# Mutating a nanobody against the Helicobacter RQC P-site tRNA stabilizing factor

The starting design is a 122-residue nanobody set against the RQC P-site tRNA stabilizing factor of Helicobacter. All structures and binding outcomes here are computed predictions, with no experimental measurement behind them.

Target sequence: MRVDKFINTANIVKKRSLAQDMCESGVVFVNGSVVKSSRNVKIGDVIELKYLNGTKRYRVLEIPILKSIPKSQSQRYAIEI

Starting design: QVQLQESGGGLVQPGGSLRLSCAASGYTISKSYMNWVRQAPGEGREWVSGIFPSNGAPYYADSVKGRFTIARDNVKNTLYLLMDSLKSDDTAVYYCARIDVSYEDDTLRYYWGQGTQVTVSS

Modelled complex:
Amino acid sequence: MRVDKFINTANIVKKRSLAQDMCESGVVFVNGSVVKSSRNVKIGDVIELKYLNGTKRYRVLEIPILKSIPKSQSQRYAIEI
Amino acid sequence: QVQLQESGGGLVQPGGSLRLSCAASGYTISKSYMNWVRQAPGEGREWVSGIFPSNGAPYYADSVKGRFTIARDNVKNTLYLLMDSLKSDDTAVYYCARIDVSYEDDTLRYYWGQGTQVTVSS
Repeated sequence: MRVDKFINTANIVKKRSLAQDMCESGVVFVNGSVVKSSRNVKIGDVIELKYLNGTKRYRVLEIPILKSIPKSQSQRYAIEI
Repeated sequence: QVQLQESGGGLVQPGGSLRLSCAASGYTISKSYMNWVRQAPGEGREWVSGIFPSNGAPYYADSVKGRFTIARDNVKNTLYLLMDSLKSDDTAVYYCARIDVSYEDDTLRYYWGQGTQVTVSS
């Protein structure tokens, strides 16, 4: 699954358009490397998001099959570390 | 009032080098994520390089890694992009940009200058 889709589908970033803009703006890192929106993520990857007030880090636990998931299920797919 | 002014663009031959500068006023560039972004004719924006606010660690798009160097002079409040081994694909208007992403508001904001033209042509 593409990183831009994953961070939106897992409810890390609420708007799909923002998830795409972040990936195109150099603020998304996978395993320590800046990535474009087309990067595929896998279980065990560490995603870093560069926010104004600091970096947020998430470990990928599971790849979603569904197009969207309830907020209550977000921790099944990614956890903040 | 935040203001960014890019300079140092020009016409160069393939394999040539240029140094871009970005003078910032109205804020301290070491306190934000500073970036270079470029736009080629008829294309969307392409992020090129960034520099971390705290430790000044640089990071690059794969298309420019090994050829471009981002640098920051905190005394002059100035951002640089040293471009080596230039190719025709590097032809674009280059913008210095502050890119702020807010977790609380789920928003992304650009603050950028007027740009400087880089043309790589044989």

Residues are numbered sequentially along each chain, not by an antibody scheme.

In the binder's CDR3, V101 rests against target M22, V27 and Y51 and forms a backbone-to-backbone hydrogen bond with target L52. Binder I99 meets target S25, D100 meets target L52, and Y103 lies against target Y51 and K56. Binder D106, L108 and Y110 run along target K14 and the helical stretch from L18 to S25. Outside CDR3, the binder's aromatic Y33, W47, F52 and Y59 cover target S25, G26, F29, V34 and K50.

Each mutant is made from the best design so far, initially the starting design.

## S32A

Problem: Does S32A enhance predicted affinity over the starting design?

Solution: No, it diminishes it. Neither side chain keeps a steady target contact at this CDR1 position. Binder Y59 gains a hydrogen bond to the target G26 backbone, and binder D106 switches its hydrogen bond from target K15 to K14, but these shifts do not explain the loss.

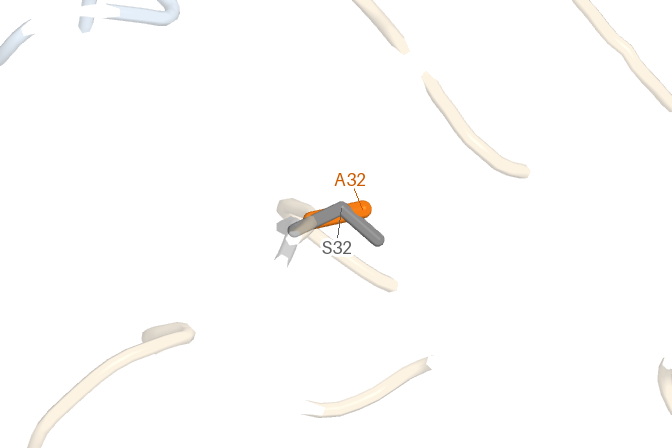
S32A has no target residue near enough to draw; close-ups show the old side chain gray, the new one orange and target residues blue. Each close-up shows one of several predicted models, with close polar atoms joined by dashes; the discussion ignores those that don't recur across predictions.

## Y59L+D100A+Y103S+Y110Q

Problem: Does this mutant gain or lose predicted affinity?

Solution: It loses a great deal, and cannot be placed reliably on the target. Three contacting tyrosines disappear, including the rings against target F29 and Y51. Lost packing is a plausible cause, though no single mutation can be blamed.

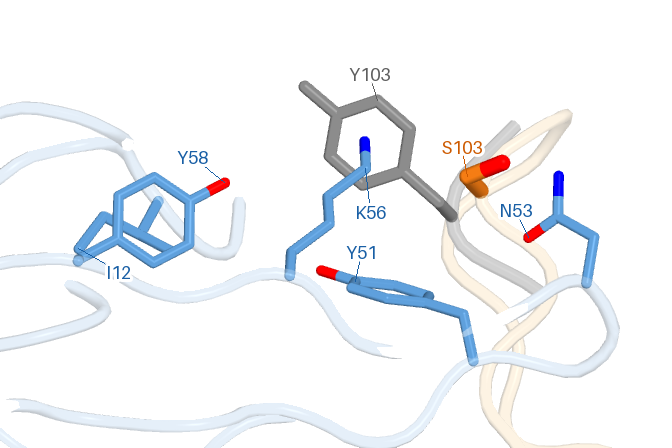
Y103S is shown with target Y51, K56 and Y58.

## Y33F

Problem: Where does Y33F stand in predicted binding?

Solution: Behind the starting design. The tyrosine lies against target K50, whereas phenylalanine contacts target G26 and V27, and binder Y59 loses target V34. The hydroxyl may help hold the ring in its original place.

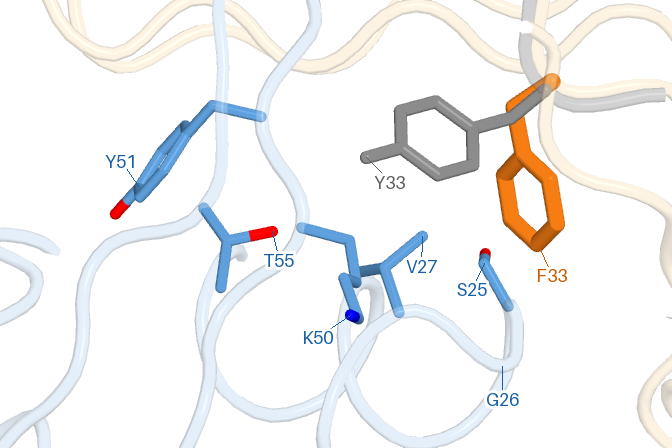
Y33F is shown with target G26, V27 and K50.

## Y59M+V101L+S102L+D106Y

Problem: In which direction do these mutations push predicted binding?

Solution: Sharply downward, leaving no dependable pose. Larger side chains may crowd the sites at target M22 and K14, while methionine removes the ring beside target F29. These effects cannot be separated here.

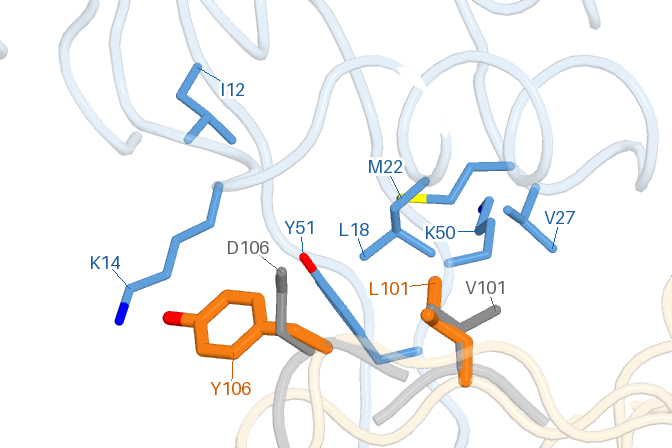
V101L and D106Y are shown with target K14, L18, M22, V27 and Y51.

## Y33I+I99L+Y103L+Y110R

Problem: Does this mutant show enhanced predicted affinity?

Solution: No, it is greatly diminished, and the binder's placement becomes uncertain. Branched aliphatic groups may be poor substitutes for the flat rings against target K50, Y51 and K56, but any of the four mutations could contribute.

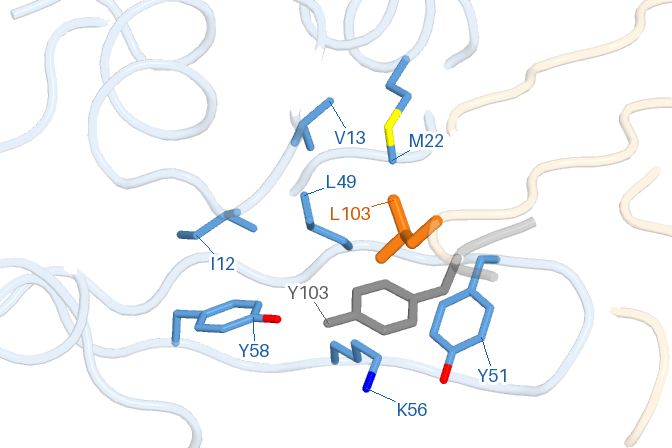
Y103L is shown with target Y51, K56 and Y58.

## F52G

Problem: Is F52G expected to gain or lose affinity?

Solution: It loses heavily, and no convincing complex emerges. Glycine removes the CDR2 ring that spans target F29 and K50. This probably strips away hydrophobic packing and may also loosen the loop.

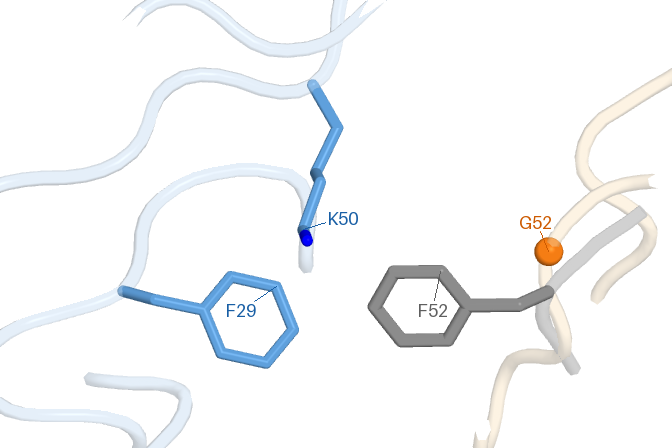
F52G is shown with target F29 and K50.

## D106G

Problem: Where does D106G stand in modelled binding?

Solution: Far behind the starting design, without a reliable pose. Aspartate touches target K14 and L18 and hydrogen-bonds to the target K15 backbone. Glycine likely gives up that foothold while making CDR3 more flexible.

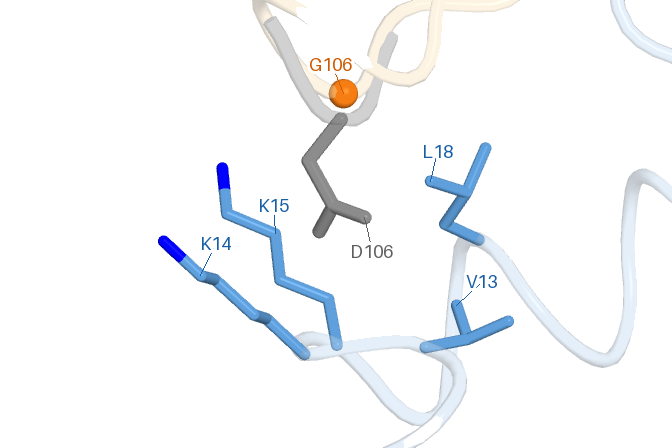
D106G is shown with target K14, K15 and L18.

## L108I

Problem: Which way does L108I move predicted binding?

Solution: Upward, so it is carried forward in the best design so far. Isoleucine stays against target L18 and D21 but leaves target M22, while binder D106 adds a hydrogen bond to the target K14 backbone. Branching nearer the backbone may seat the loop better along the helix.

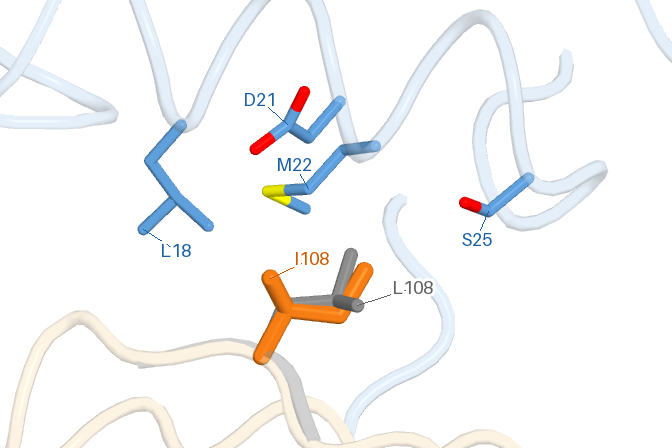
L108I is shown with target L18, D21 and M22.

## D106Q

Problem: Does D106Q enhance predicted affinity over the L108I design?

Solution: Yes, and the best design so far becomes D106Q+L108I. Glutamine keeps the packing against target K14 and L18 and the hydrogen bond to the K14 backbone, but loses the one to target K15. A longer, neutral side chain may sit more comfortably beside the hydrophobic target L18.

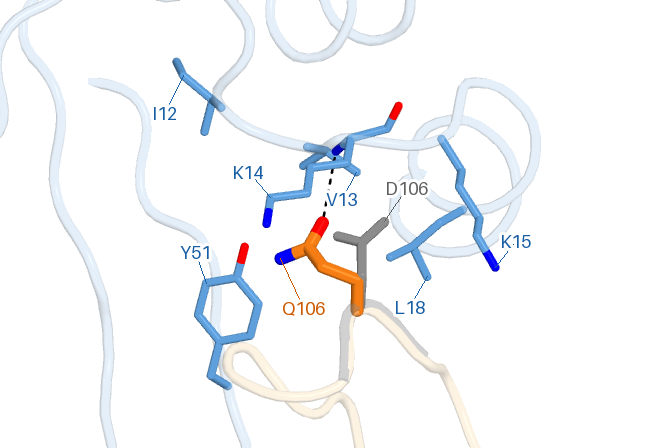
D106Q is shown with target K14, K15 and L18.

## F52P+S102T+Y103A+T107N

Problem: Does this mutant gain or lose predicted affinity against D106Q+L108I?

Solution: It loses substantially. Proline gives up target F29 and K50, and alanine keeps target Y51 but no longer reaches K56. Binder positions 102 and 107 only graze the target before and after, so the missing rings are the likelier causes.

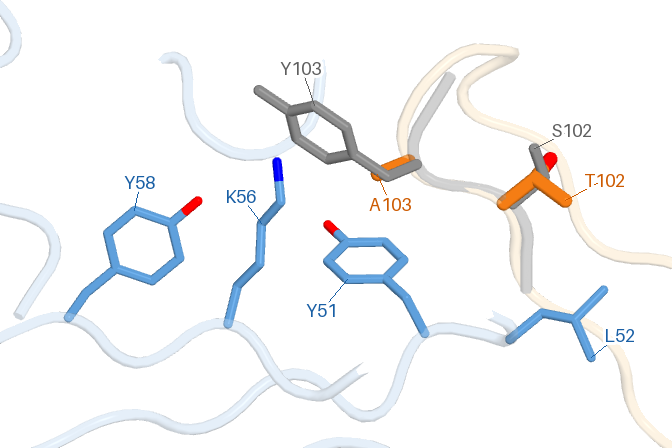
Y103A and S102T are shown with target Y51, L52 and K56.

## D100S+V101I+Y103F+Y110F

Problem: Where does this mutant stand in predicted binding?

Solution: Far behind the best design so far, with its position unresolved. The mutations add bulk near target M22, shorten the side chain at target L52 and remove the hydroxyl available to target S25. This mutant alone cannot show which change matters.

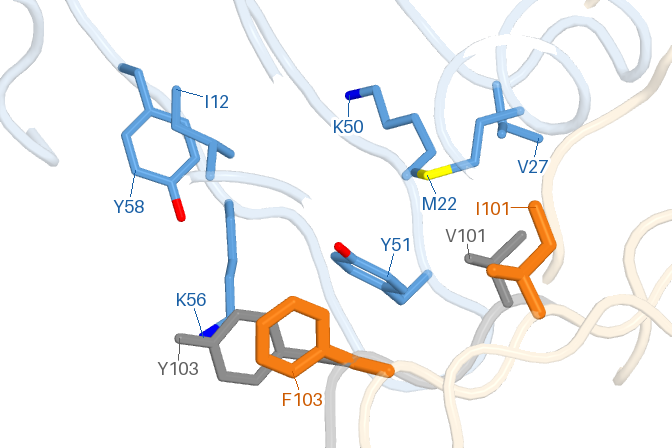
V101I and Y103F are shown with target M22, V27, Y51 and K56.

## T107S

Problem: In which direction does T107S push computed binding?

Solution: It stays about put, and the mutation is not kept. Both side chains merely brush target L18, so threonine's methyl group seems to add little.

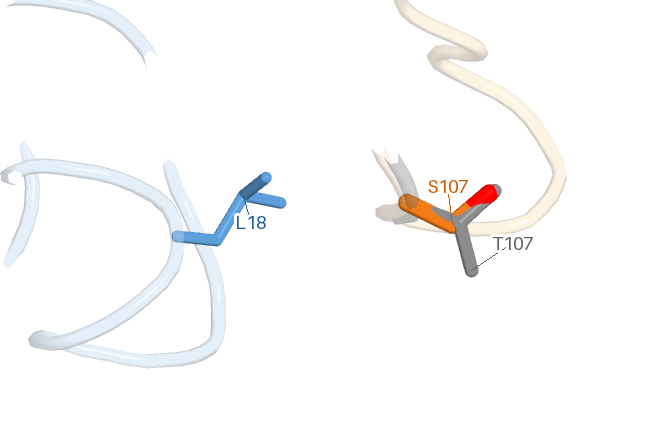
T107S is shown with target L18.

## D105S

Problem: Does D105S enhance predicted affinity?

Solution: No, it is comparable, and the best design so far is unchanged. Neither residue has a lasting target contact, which fits the indifference to losing this charge.

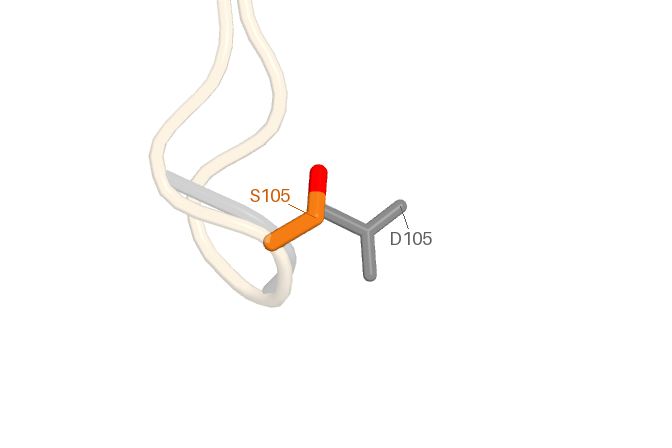
D105S is shown with no target residue close enough to draw.

## F52Y

Problem: Does F52Y gain or lose modelled affinity?

Solution: Neither; affinity is roughly conserved, and phenylalanine stays. Tyrosine still lies against target K50 and adds a hydrogen bond to it, but loses target F29, while binder Y59 loses target V34. The gain and losses may cancel.

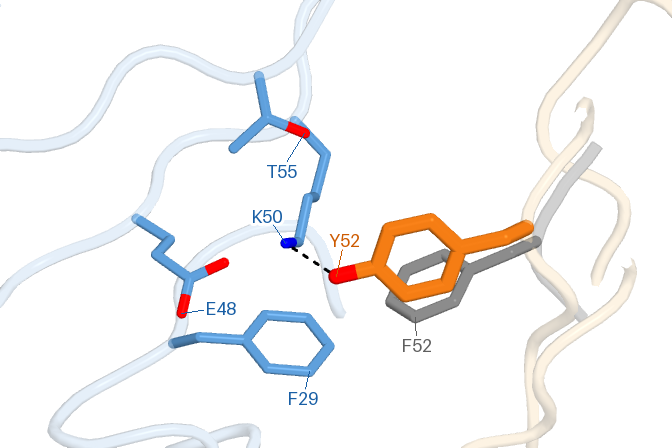
F52Y is shown with target F29 and K50.

## V101I

Problem: Where does V101I alone stand in predicted binding?

Solution: Far behind the best design so far. Isoleucine retains target M22, V27 and Y51 and the backbone hydrogen bond with target L52, so the contacts offer no explanation. The site may be too snug for another carbon, which would also fit the earlier mutants containing V101L or V101I.

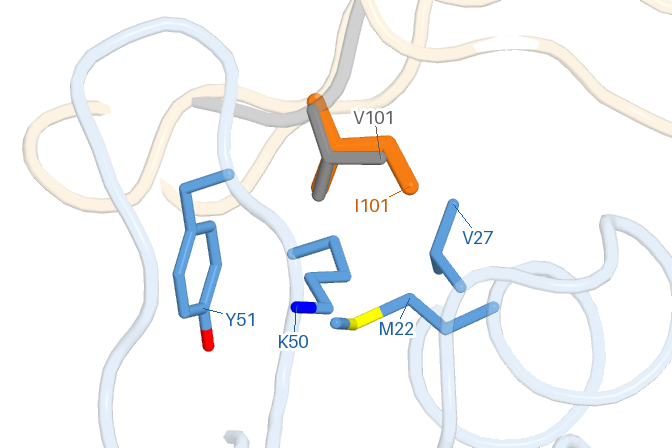
V101I is shown with target M22, V27 and Y51.

## Y33W

Problem: Which way does Y33W push predicted binding?

Solution: Steeply downward. The larger ring contacts target V27 instead of K50, and binder Y59 loses target V34. The resemblance to Y33F suggests that tyrosine's size and hydroxyl together suit this spot.

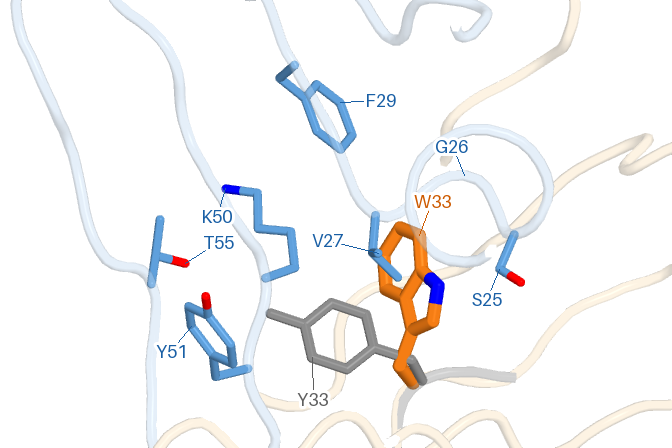
Y33W is shown with target V27 and K50.

## Y103F

Problem: Does Y103F enhance computed affinity?

Solution: No, it is comparable, and tyrosine is retained. Phenylalanine lies against the same target Y51 and K56, so the hydroxyl appears dispensable here.

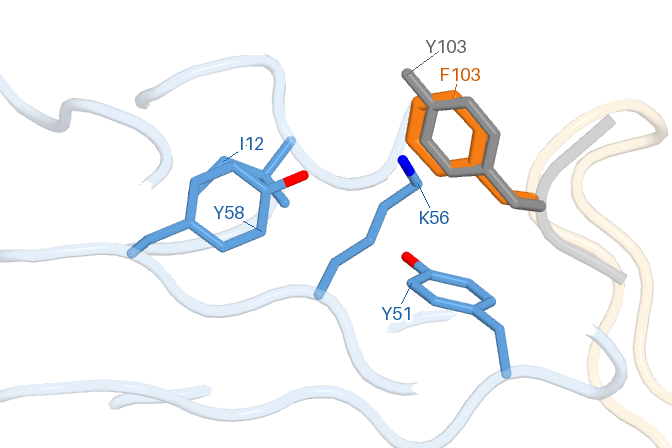
Y103F is shown with target Y51, K56 and Y58.

## Y103L

Problem: Does Y103L gain or lose predicted affinity?

Solution: It loses a great deal, although leucine still touches target Y51 and K56. Set beside Y103F, this suggests that shape matters: a flat ring can lie along a tyrosine and a lysine's carbon chain more closely than a branched group can.

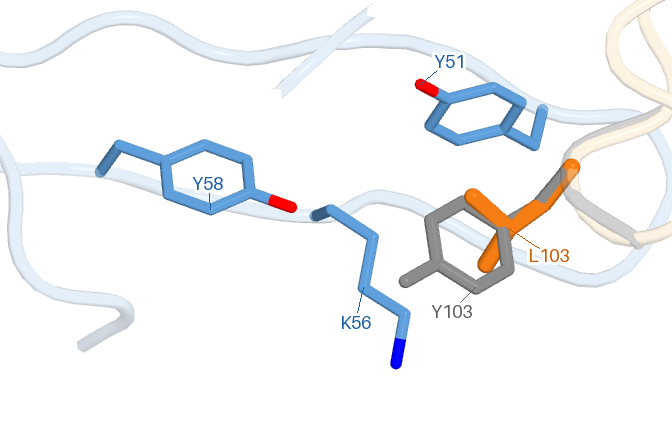
Y103L is shown with target Y51, K56 and Y58.

## K31E+S32A+D105S+Y110K

Problem: Where does this mutant stand in predicted binding relative to D106Q+L108I?

Solution: Ahead, and all four mutations are kept. Binder K110 preserves the hydrogen bond to target S25 and adds a salt bridge with target D21, while the other three positions make no steady contact. Alone, D105S is neutral and S32A sets the starting design back. The salt bridge is therefore a plausible explanation, but neither Y110K nor K31E is tested separately.

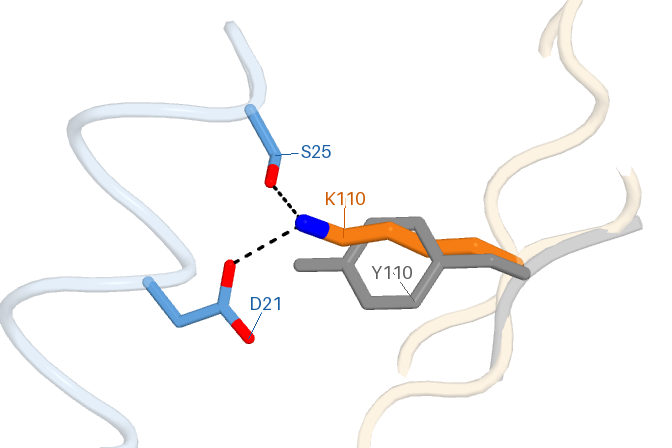
Y110K is shown with target D21 and S25.

## The final design and what the target wants

The overall best design is K31E+S32A+D105S+D106Q+L108I+Y110K. It is predicted to bind far better than the start, with a confidently modelled interface.

Final design: QVQLQESGGGLVQPGGSLRLSCAASGYTISEAYMNWVRQAPGEGREWVSGIFPSNGAPYYADSVKGRFTIARDNVKNTLYLLMDSLKSDDTAVYYCARIDVSYESQTIRKYWGQGTQVTVSS

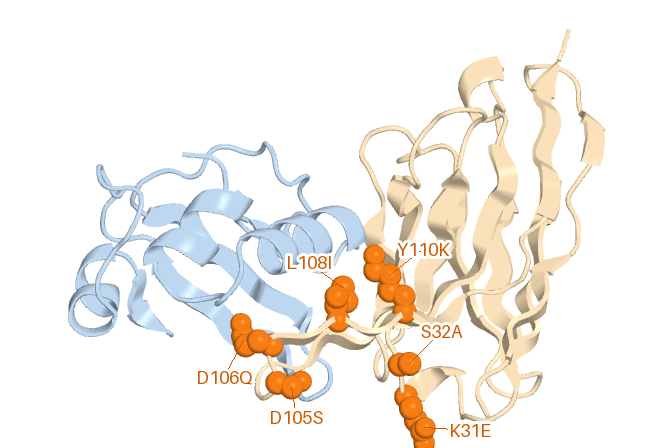
The final complex shows the target in pale blue and the binder in pale orange, with side chains that differ from the start as orange spheres.

The predictions favor a closely fitted CDR3. Binder position 101 does best with valine, set against target M22, V27 and Y51 and backbone-bonded to target L52. Position 103 calls for an aromatic ring, tyrosine or phenylalanine, against target Y51 and K56. Toward the helix, the favored binder residues are glutamine at 106 for target K14 and L18, isoleucine at 108 for target L18 and D21, and, less certainly, lysine at 110 for target D21 and S25.

Outside CDR3, the predictions favor tyrosine at binder position 33 and phenylalanine or tyrosine at 52, both against target K50. Binder W47 and Y59 complete the aromatic face around target V34, though neither is tested alone. Binder positions 105 and 107 tolerate serine.

The changes the predictions discourage are extra bulk at binder position 101, loss of the ring at 52 or 103, glycine at 106 and replacement of the tyrosine at 33, even by another aromatic residue.